The target, a DUF4265 domain-containing protein from Micrococcaceae: MVKISDNRFFVYFRRGAAGIVDAREALAIHDLSTAEVGDESFSVVAEGLSFQVWLDESAQAADQARIAAEDSGIAALAACDTRFLVEVADLPAALDEINTMMELQGALQDACNGFLVLAWNGGVVEPWDVSS

The starting binder, an antibody Fv: VH: QVQLQQSGAELVRPGTSVKMSCKAAGYTSTAFHMGWIKQRPGHGLEWIGDIYPRTGNANYNEKFKVKATLTADTSSVTAYMQLSSLTSEDSAIYYCTRPVTGFFHYWGQGTLVTVSA VL: DIVMTQSPSSLAMSVGQKVTLSCKSSQSLVEIYTGSKYLAWYQQKPGQSPKMLVYFASNRASGVPDRFIGSGSGTDFTLTISSVQAEDLADYFCQQAKKKPVTFGAGTKLELK

The site combines acidic helical residues (Asp22, Glu25, Glu103, Asp110), hydrophobic footholds at Ile29 and Met102, and a loop carrying Trp128 and Asp129. Binder residues are marked VH or VL and numbered sequentially along each chain; unmarked residues belong to the target. The structures and binding effects described here, however plausible, are computed rather than measured. Each trial is compared with the baseline, the best design so far.

Trial 1 changes VH histidine 33 to tyrosine and VL glycine 35 to alanine. Predicted affinity stands far below the baseline's. In CDR-H1, the histidine rests against Trp128 and Asp129, while the CDR-L1 glycine only grazes Met102. Both substitutions add bulk, so crowding is possible, but the variant cannot be placed reliably on the target and neither can be singled out.

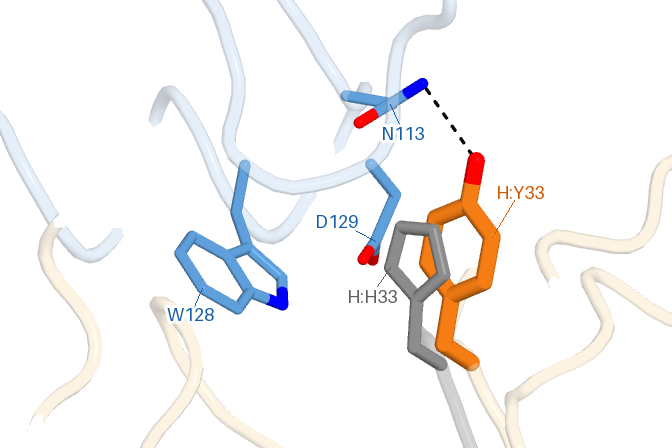
VH histidine 33 to tyrosine, with the old side chain gray, the new one orange, and the target's Asn113, Trp128 and Asp129 blue. In every panel, a dashed line is a polar contact in that particular model; the discussion ignores those that don't recur across predictions.

Trial 2 changes VL tyrosine 33 to histidine. The variant is modelled as a severely compromised binder. This CDR-L1 tyrosine lies against Gly123 and makes a backbone hydrogen bond to Asn121. No dependable binding arrangement emerges with histidine, whose smaller, more polar ring may cover that surface poorly.

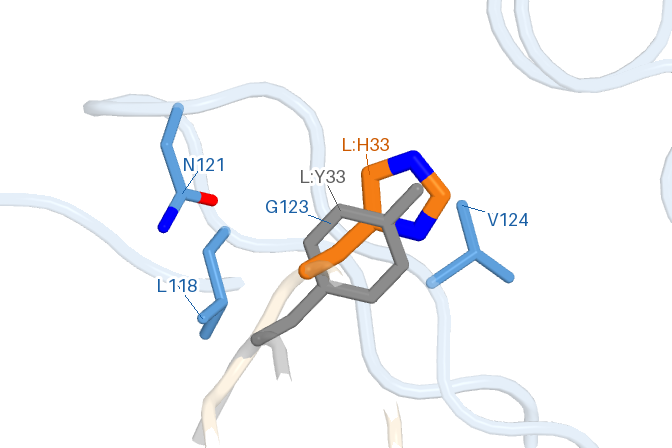
VL tyrosine 33 to histidine, beside Leu118, Asn121 and Gly123.

Trial 3 changes VH valine 100 to arginine in CDR-H3. According to the prediction, binding is essentially unaffected. Valine touches Ile29, His30 and Asp110; arginine keeps the His30 contact, hydrogen-bonds to the Ile29 backbone and forms salt bridges with Asp31 and Glu103. However, CDR-H1 loses hydrogen bonds to Asp22 and Glu25, which may cancel the gain. Valine stays.

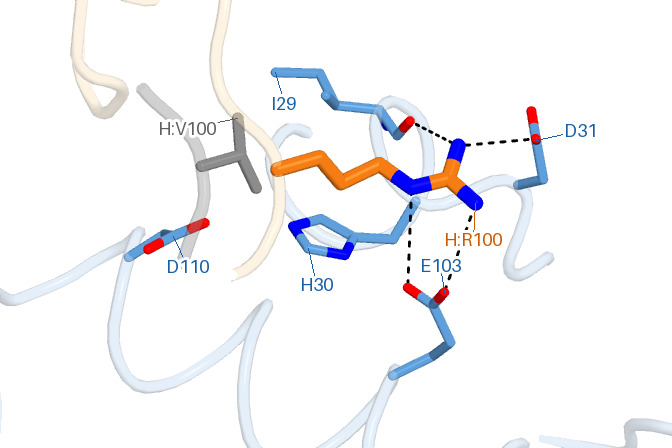
VH valine 100 to arginine, among Ile29, His30, Asp31 and Glu103.

Trial 4 changes VH histidine 33 to leucine. Computed affinity falls far below the baseline's, and no reliable complex emerges. Leucine is neither aromatic nor able to hydrogen-bond through its side chain, which suggests that the surface at Trp128 and Asp129 prefers a compact, polar ring.

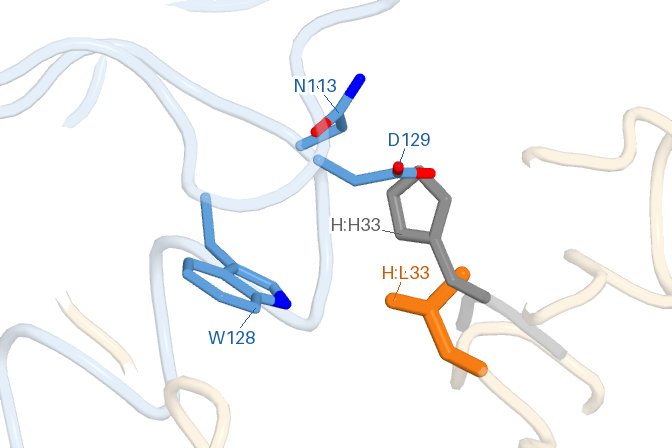
VH histidine 33 to leucine, near Trp128 and Asp129.

Trial 5 alters CDR-H2: VH aspartate 50 to tyrosine, VH tyrosine 52 to aspartate and VH arginine 54 to tryptophan. The variant is predicted to be a much poorer binder. In the baseline, VH Asp50 hydrogen-bonds to Trp128, VH Tyr52 skims the surface around Ala111, and VH Arg54 pairs with Asp22 while bonding to the Gly16 and Ala17 backbone. The new contacts are uncertain, but losing a salt bridge and putting an acid near Asp110 could both be costly.

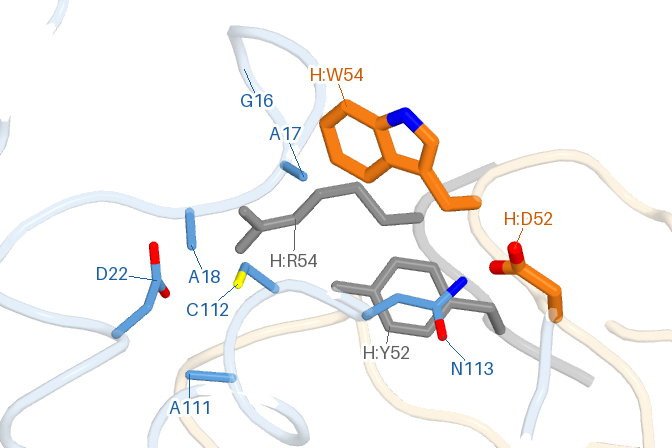
VH arginine 54 to tryptophan and VH tyrosine 52 to aspartate, with Ala17, Asp22 and Ala111.

Trial 6 changes VH glycine 26 to tyrosine and VL lysine 100 to isoleucine. In the model, the pair sharply decreases binding and leaves the antibody's placement unresolved. The CDR-H1 glycine has no lasting contact, whereas the CDR-L3 lysine lies along Trp128 and bonds to its backbone. Isoleucine's side chain cannot donate that bond, though replacing a flexible glycine might also strain its loop.

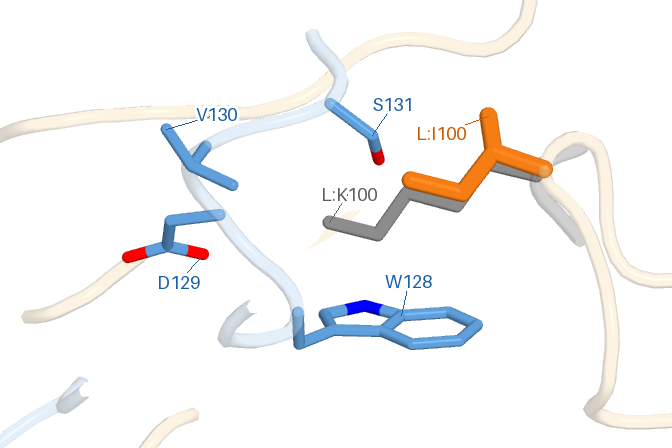
VL lysine 100 to isoleucine, alongside Trp128 through Ser131.

Trial 7 changes VL phenylalanine 56 to isoleucine and VL lysine 99 to glutamine. Predicted affinity rises above the baseline's, and both substitutions carry forward. The CDR-L2 phenylalanine presses on Met102, which isoleucine only brushes, and neither lysine nor glutamine holds the target from VL position 99 in CDR-L3. These local contacts do not explain the gain. It may be indirect, since VH Tyr27 now meets Ile29, VH His33 bonds to Asp129, and VH Trp47 replaces VH Asp50 in packing against Trp128.

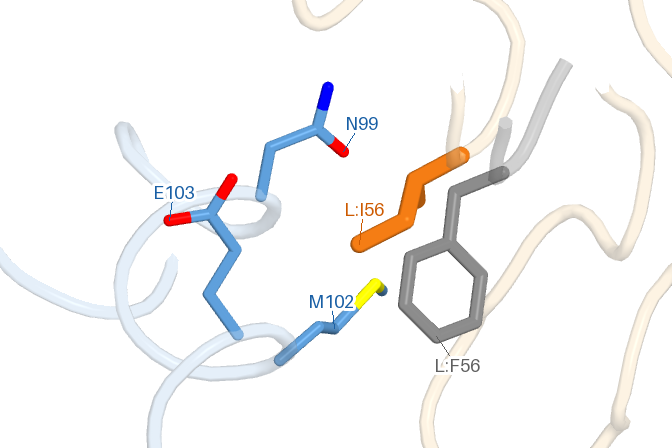
VL phenylalanine 56 to isoleucine, beside Asn99, Met102 and Glu103.

Trial 8 changes VH valine 100 to serine. The variant is modelled as an improved binder and becomes the baseline. Where valine merely touches His30, serine hydrogen-bonds to it. VL Tyr55 also engages His30, and VH Arg98 settles against Ile29. A small hydroxyl side chain plausibly satisfies the histidine while leaving its neighbours room to approach.

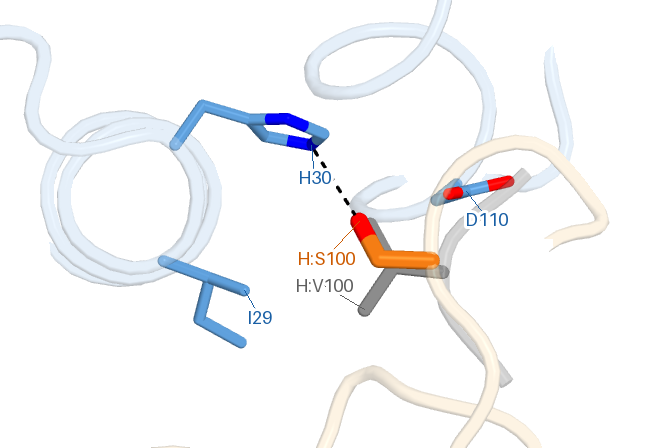
VH valine 100 to serine, with Ile29, His30 and Asp110.

Trial 9 changes VH histidine 33 to leucine, VH arginine 98 to threonine and VL serine 58 to aspartate. According to the prediction, binding decreases greatly, with no trustworthy structure to inspect. At stake are the histidine's hold on Trp128 and Asp129, the arginine's packing against Ile29, and the serine's hydrogen bond to Asn99. The leucine is damaging alone in trial 4, so it may be explanation enough.

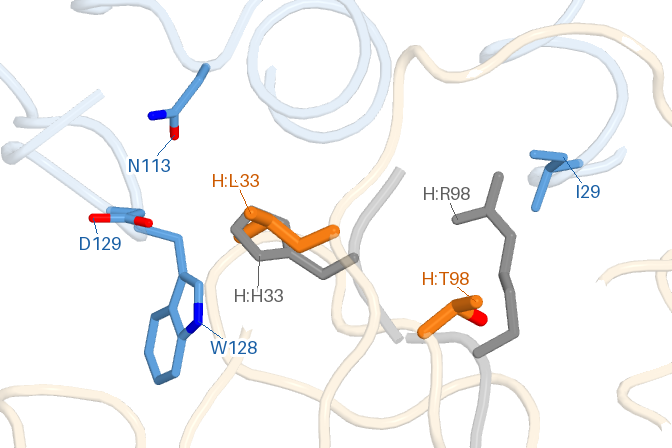
VH histidine 33 to leucine and VH arginine 98 to threonine, with Ile29, Trp128 and Asp129.

Trial 10 changes VL tyrosine 33 to phenylalanine and VL isoleucine 56 back to phenylalanine. Expected affinity stands about level with the baseline's, and neither substitution is kept. VL Phe33 preserves the Asn121 and Gly123 contacts, suggesting that tyrosine's hydroxyl is dispensable. VL Phe56 retains Met102 but lacks the packing against Asn99 that isoleucine makes in this baseline.

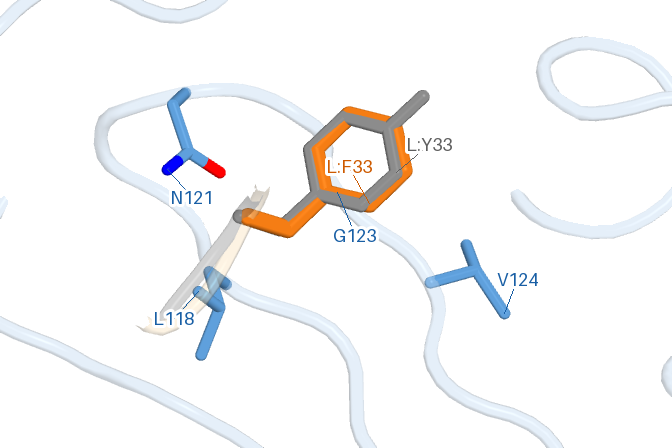
VL tyrosine 33 to phenylalanine, near Asn121 and Gly123.

Trial 11 changes VH proline 99 to glutamine, VL serine 36 to phenylalanine and VL isoleucine 56 to phenylalanine. The variant is predicted to be a better binder, and all three carry forward. In CDR-L1, VL Ser36 reaches only Met102, whereas the new ring also covers Gln105 and Leu116. VH Gln99 lightly touches Asp110 and Trp128, where proline has no persistent contact, and VL Phe56 again keeps Met102 without Asn99. Burying more nonpolar surface under VL Phe36 is an attractive explanation, but its contribution is not isolated.

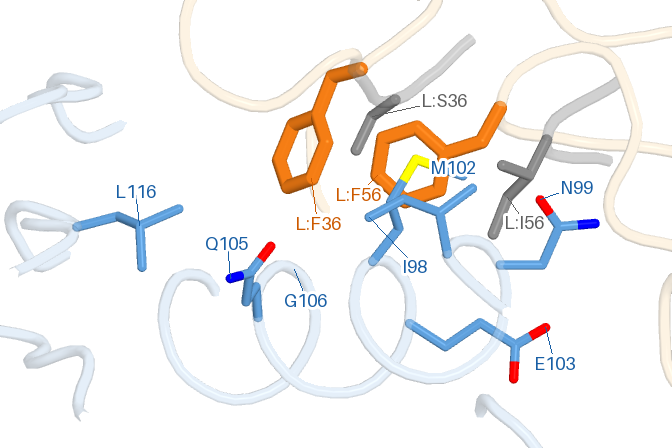
VL serine 36 to phenylalanine and VL isoleucine 56 to phenylalanine, around Asn99, Met102, Gln105 and Leu116.

Trial 12 changes VH serine 100 to asparagine. In the model, this decreases binding, so serine stays. Asparagine retains the His30 hydrogen bond and the packing against Asp110, and even adds a bond to Asp110. The contacts therefore do not account for the loss; perhaps stripping water from the larger amide costs more than its bonds repay.

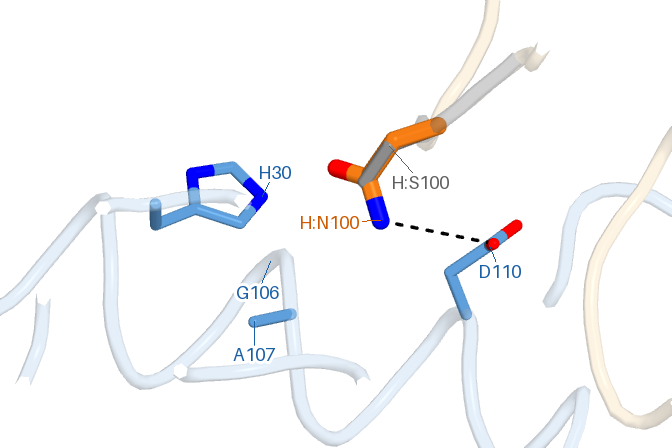
VH serine 100 to asparagine, beside His30 and Asp110.

Trial 13 changes VL tyrosine 33 to aspartate. Computed affinity stands below the baseline's, so tyrosine stays. The Asn121 backbone bond and Gly123 contact survive, while VL Thr34 takes over from VL Glu31 at Val125. As with histidine, a smaller, more polar side chain may be a poor replacement for the broad ring.

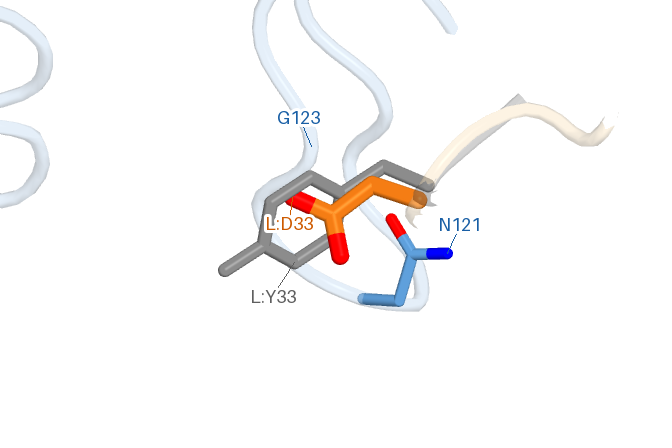
VL tyrosine 33 to aspartate, with Asn121 and Gly123.

Trial 14 changes VH arginine 98 to methionine, VH threonine 101 to tryptophan and VL phenylalanine 36 to methionine. The variant is modelled as a far weaker binder and is set aside. VH Met98 keeps Ile29 but forfeits the Asp110 salt bridge, and VL Met36 loses Leu116. The tryptophan gives up threonine's contact with Gly106, lying against Glu126, Pro127 and Trp128 and making a backbone bond to Asp110. These additions apparently cannot offset the losses, though the cost cannot be assigned to one substitution.

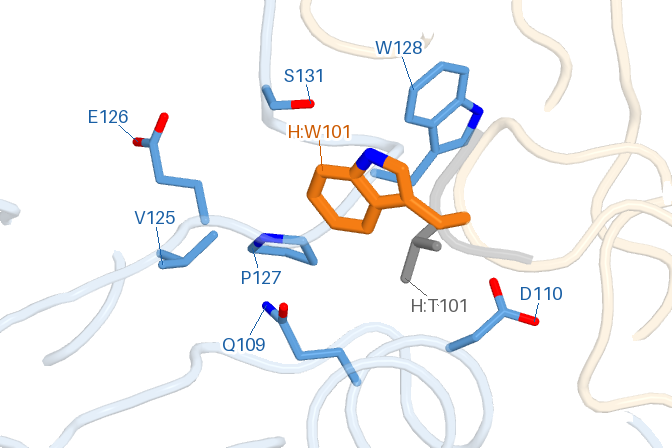
VH threonine 101 to tryptophan, among Asp110, Glu126, Pro127 and Trp128.

The best design overall comes from trial 11: VH: QVQLQQSGAELVRPGTSVKMSCKAAGYTSTAFHMGWIKQRPGHGLEWIGDIYPRTGNANYNEKFKVKATLTADTSSVTAYMQLSSLTSEDSAIYYCTRQSTGFFHYWGQGTLVTVSA VL: DIVMTQSPSSLAMSVGQKVTLSCKSSQSLVEIYTGFKYLAWYQQKPGQSPKMLVYFASNRASGVPDRFIGSGSGTDFTLTISSVQAEDLADYFCQQAKQKPVTFGAGTKLELK

It differs from the start by VH Gln99, VH Ser100, VL Phe36 and VL Gln99, with VL Phe56 restored. It is predicted to bind far better than the starting antibody, and its interface is modelled with confidence.

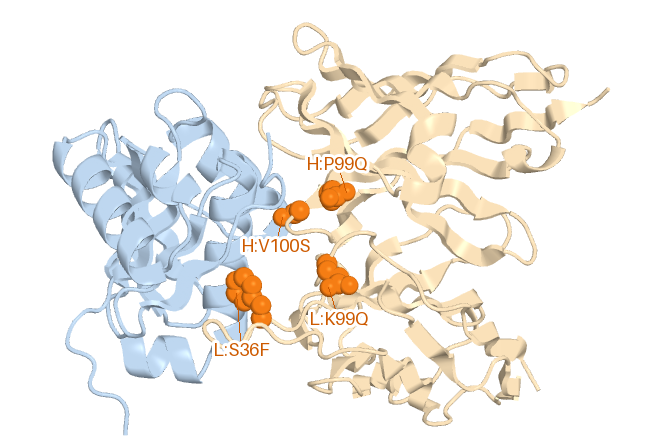
The final complex, with the target pale blue, the binder pale orange and the side chains that differ from the start as orange spheres.

For this target, the predictions favor polar partners for the acidic helices: VH Arg54 at Asp22, VH Arg98 at Asp110, and VH Thr28 and VH Ser29 at Glu25. Beside His30, they favor a small hydrogen-bonding residue, VH Ser100. The Trp128 and Asp129 loop appears best served by the polar ring of VH His33, supported by VH Asp50 and VL Lys100. In CDR-L1, the predictions favor broad rings: tyrosine or probably phenylalanine at VL 33, and phenylalanine at VL 36 over Met102 and Leu116. That phenylalanine and both glutamines are supported only in combination with other substitutions.

The predictions argue against leucine at VH 33, asparagine at VH 100, and histidine or aspartate at VL 33. Less directly, they caution against tyrosine at VH 33 and against removing the basic side chains that grip the target. They also give no reason to chase extra hydrogen bonds or salt bridges where a smaller residue already fits.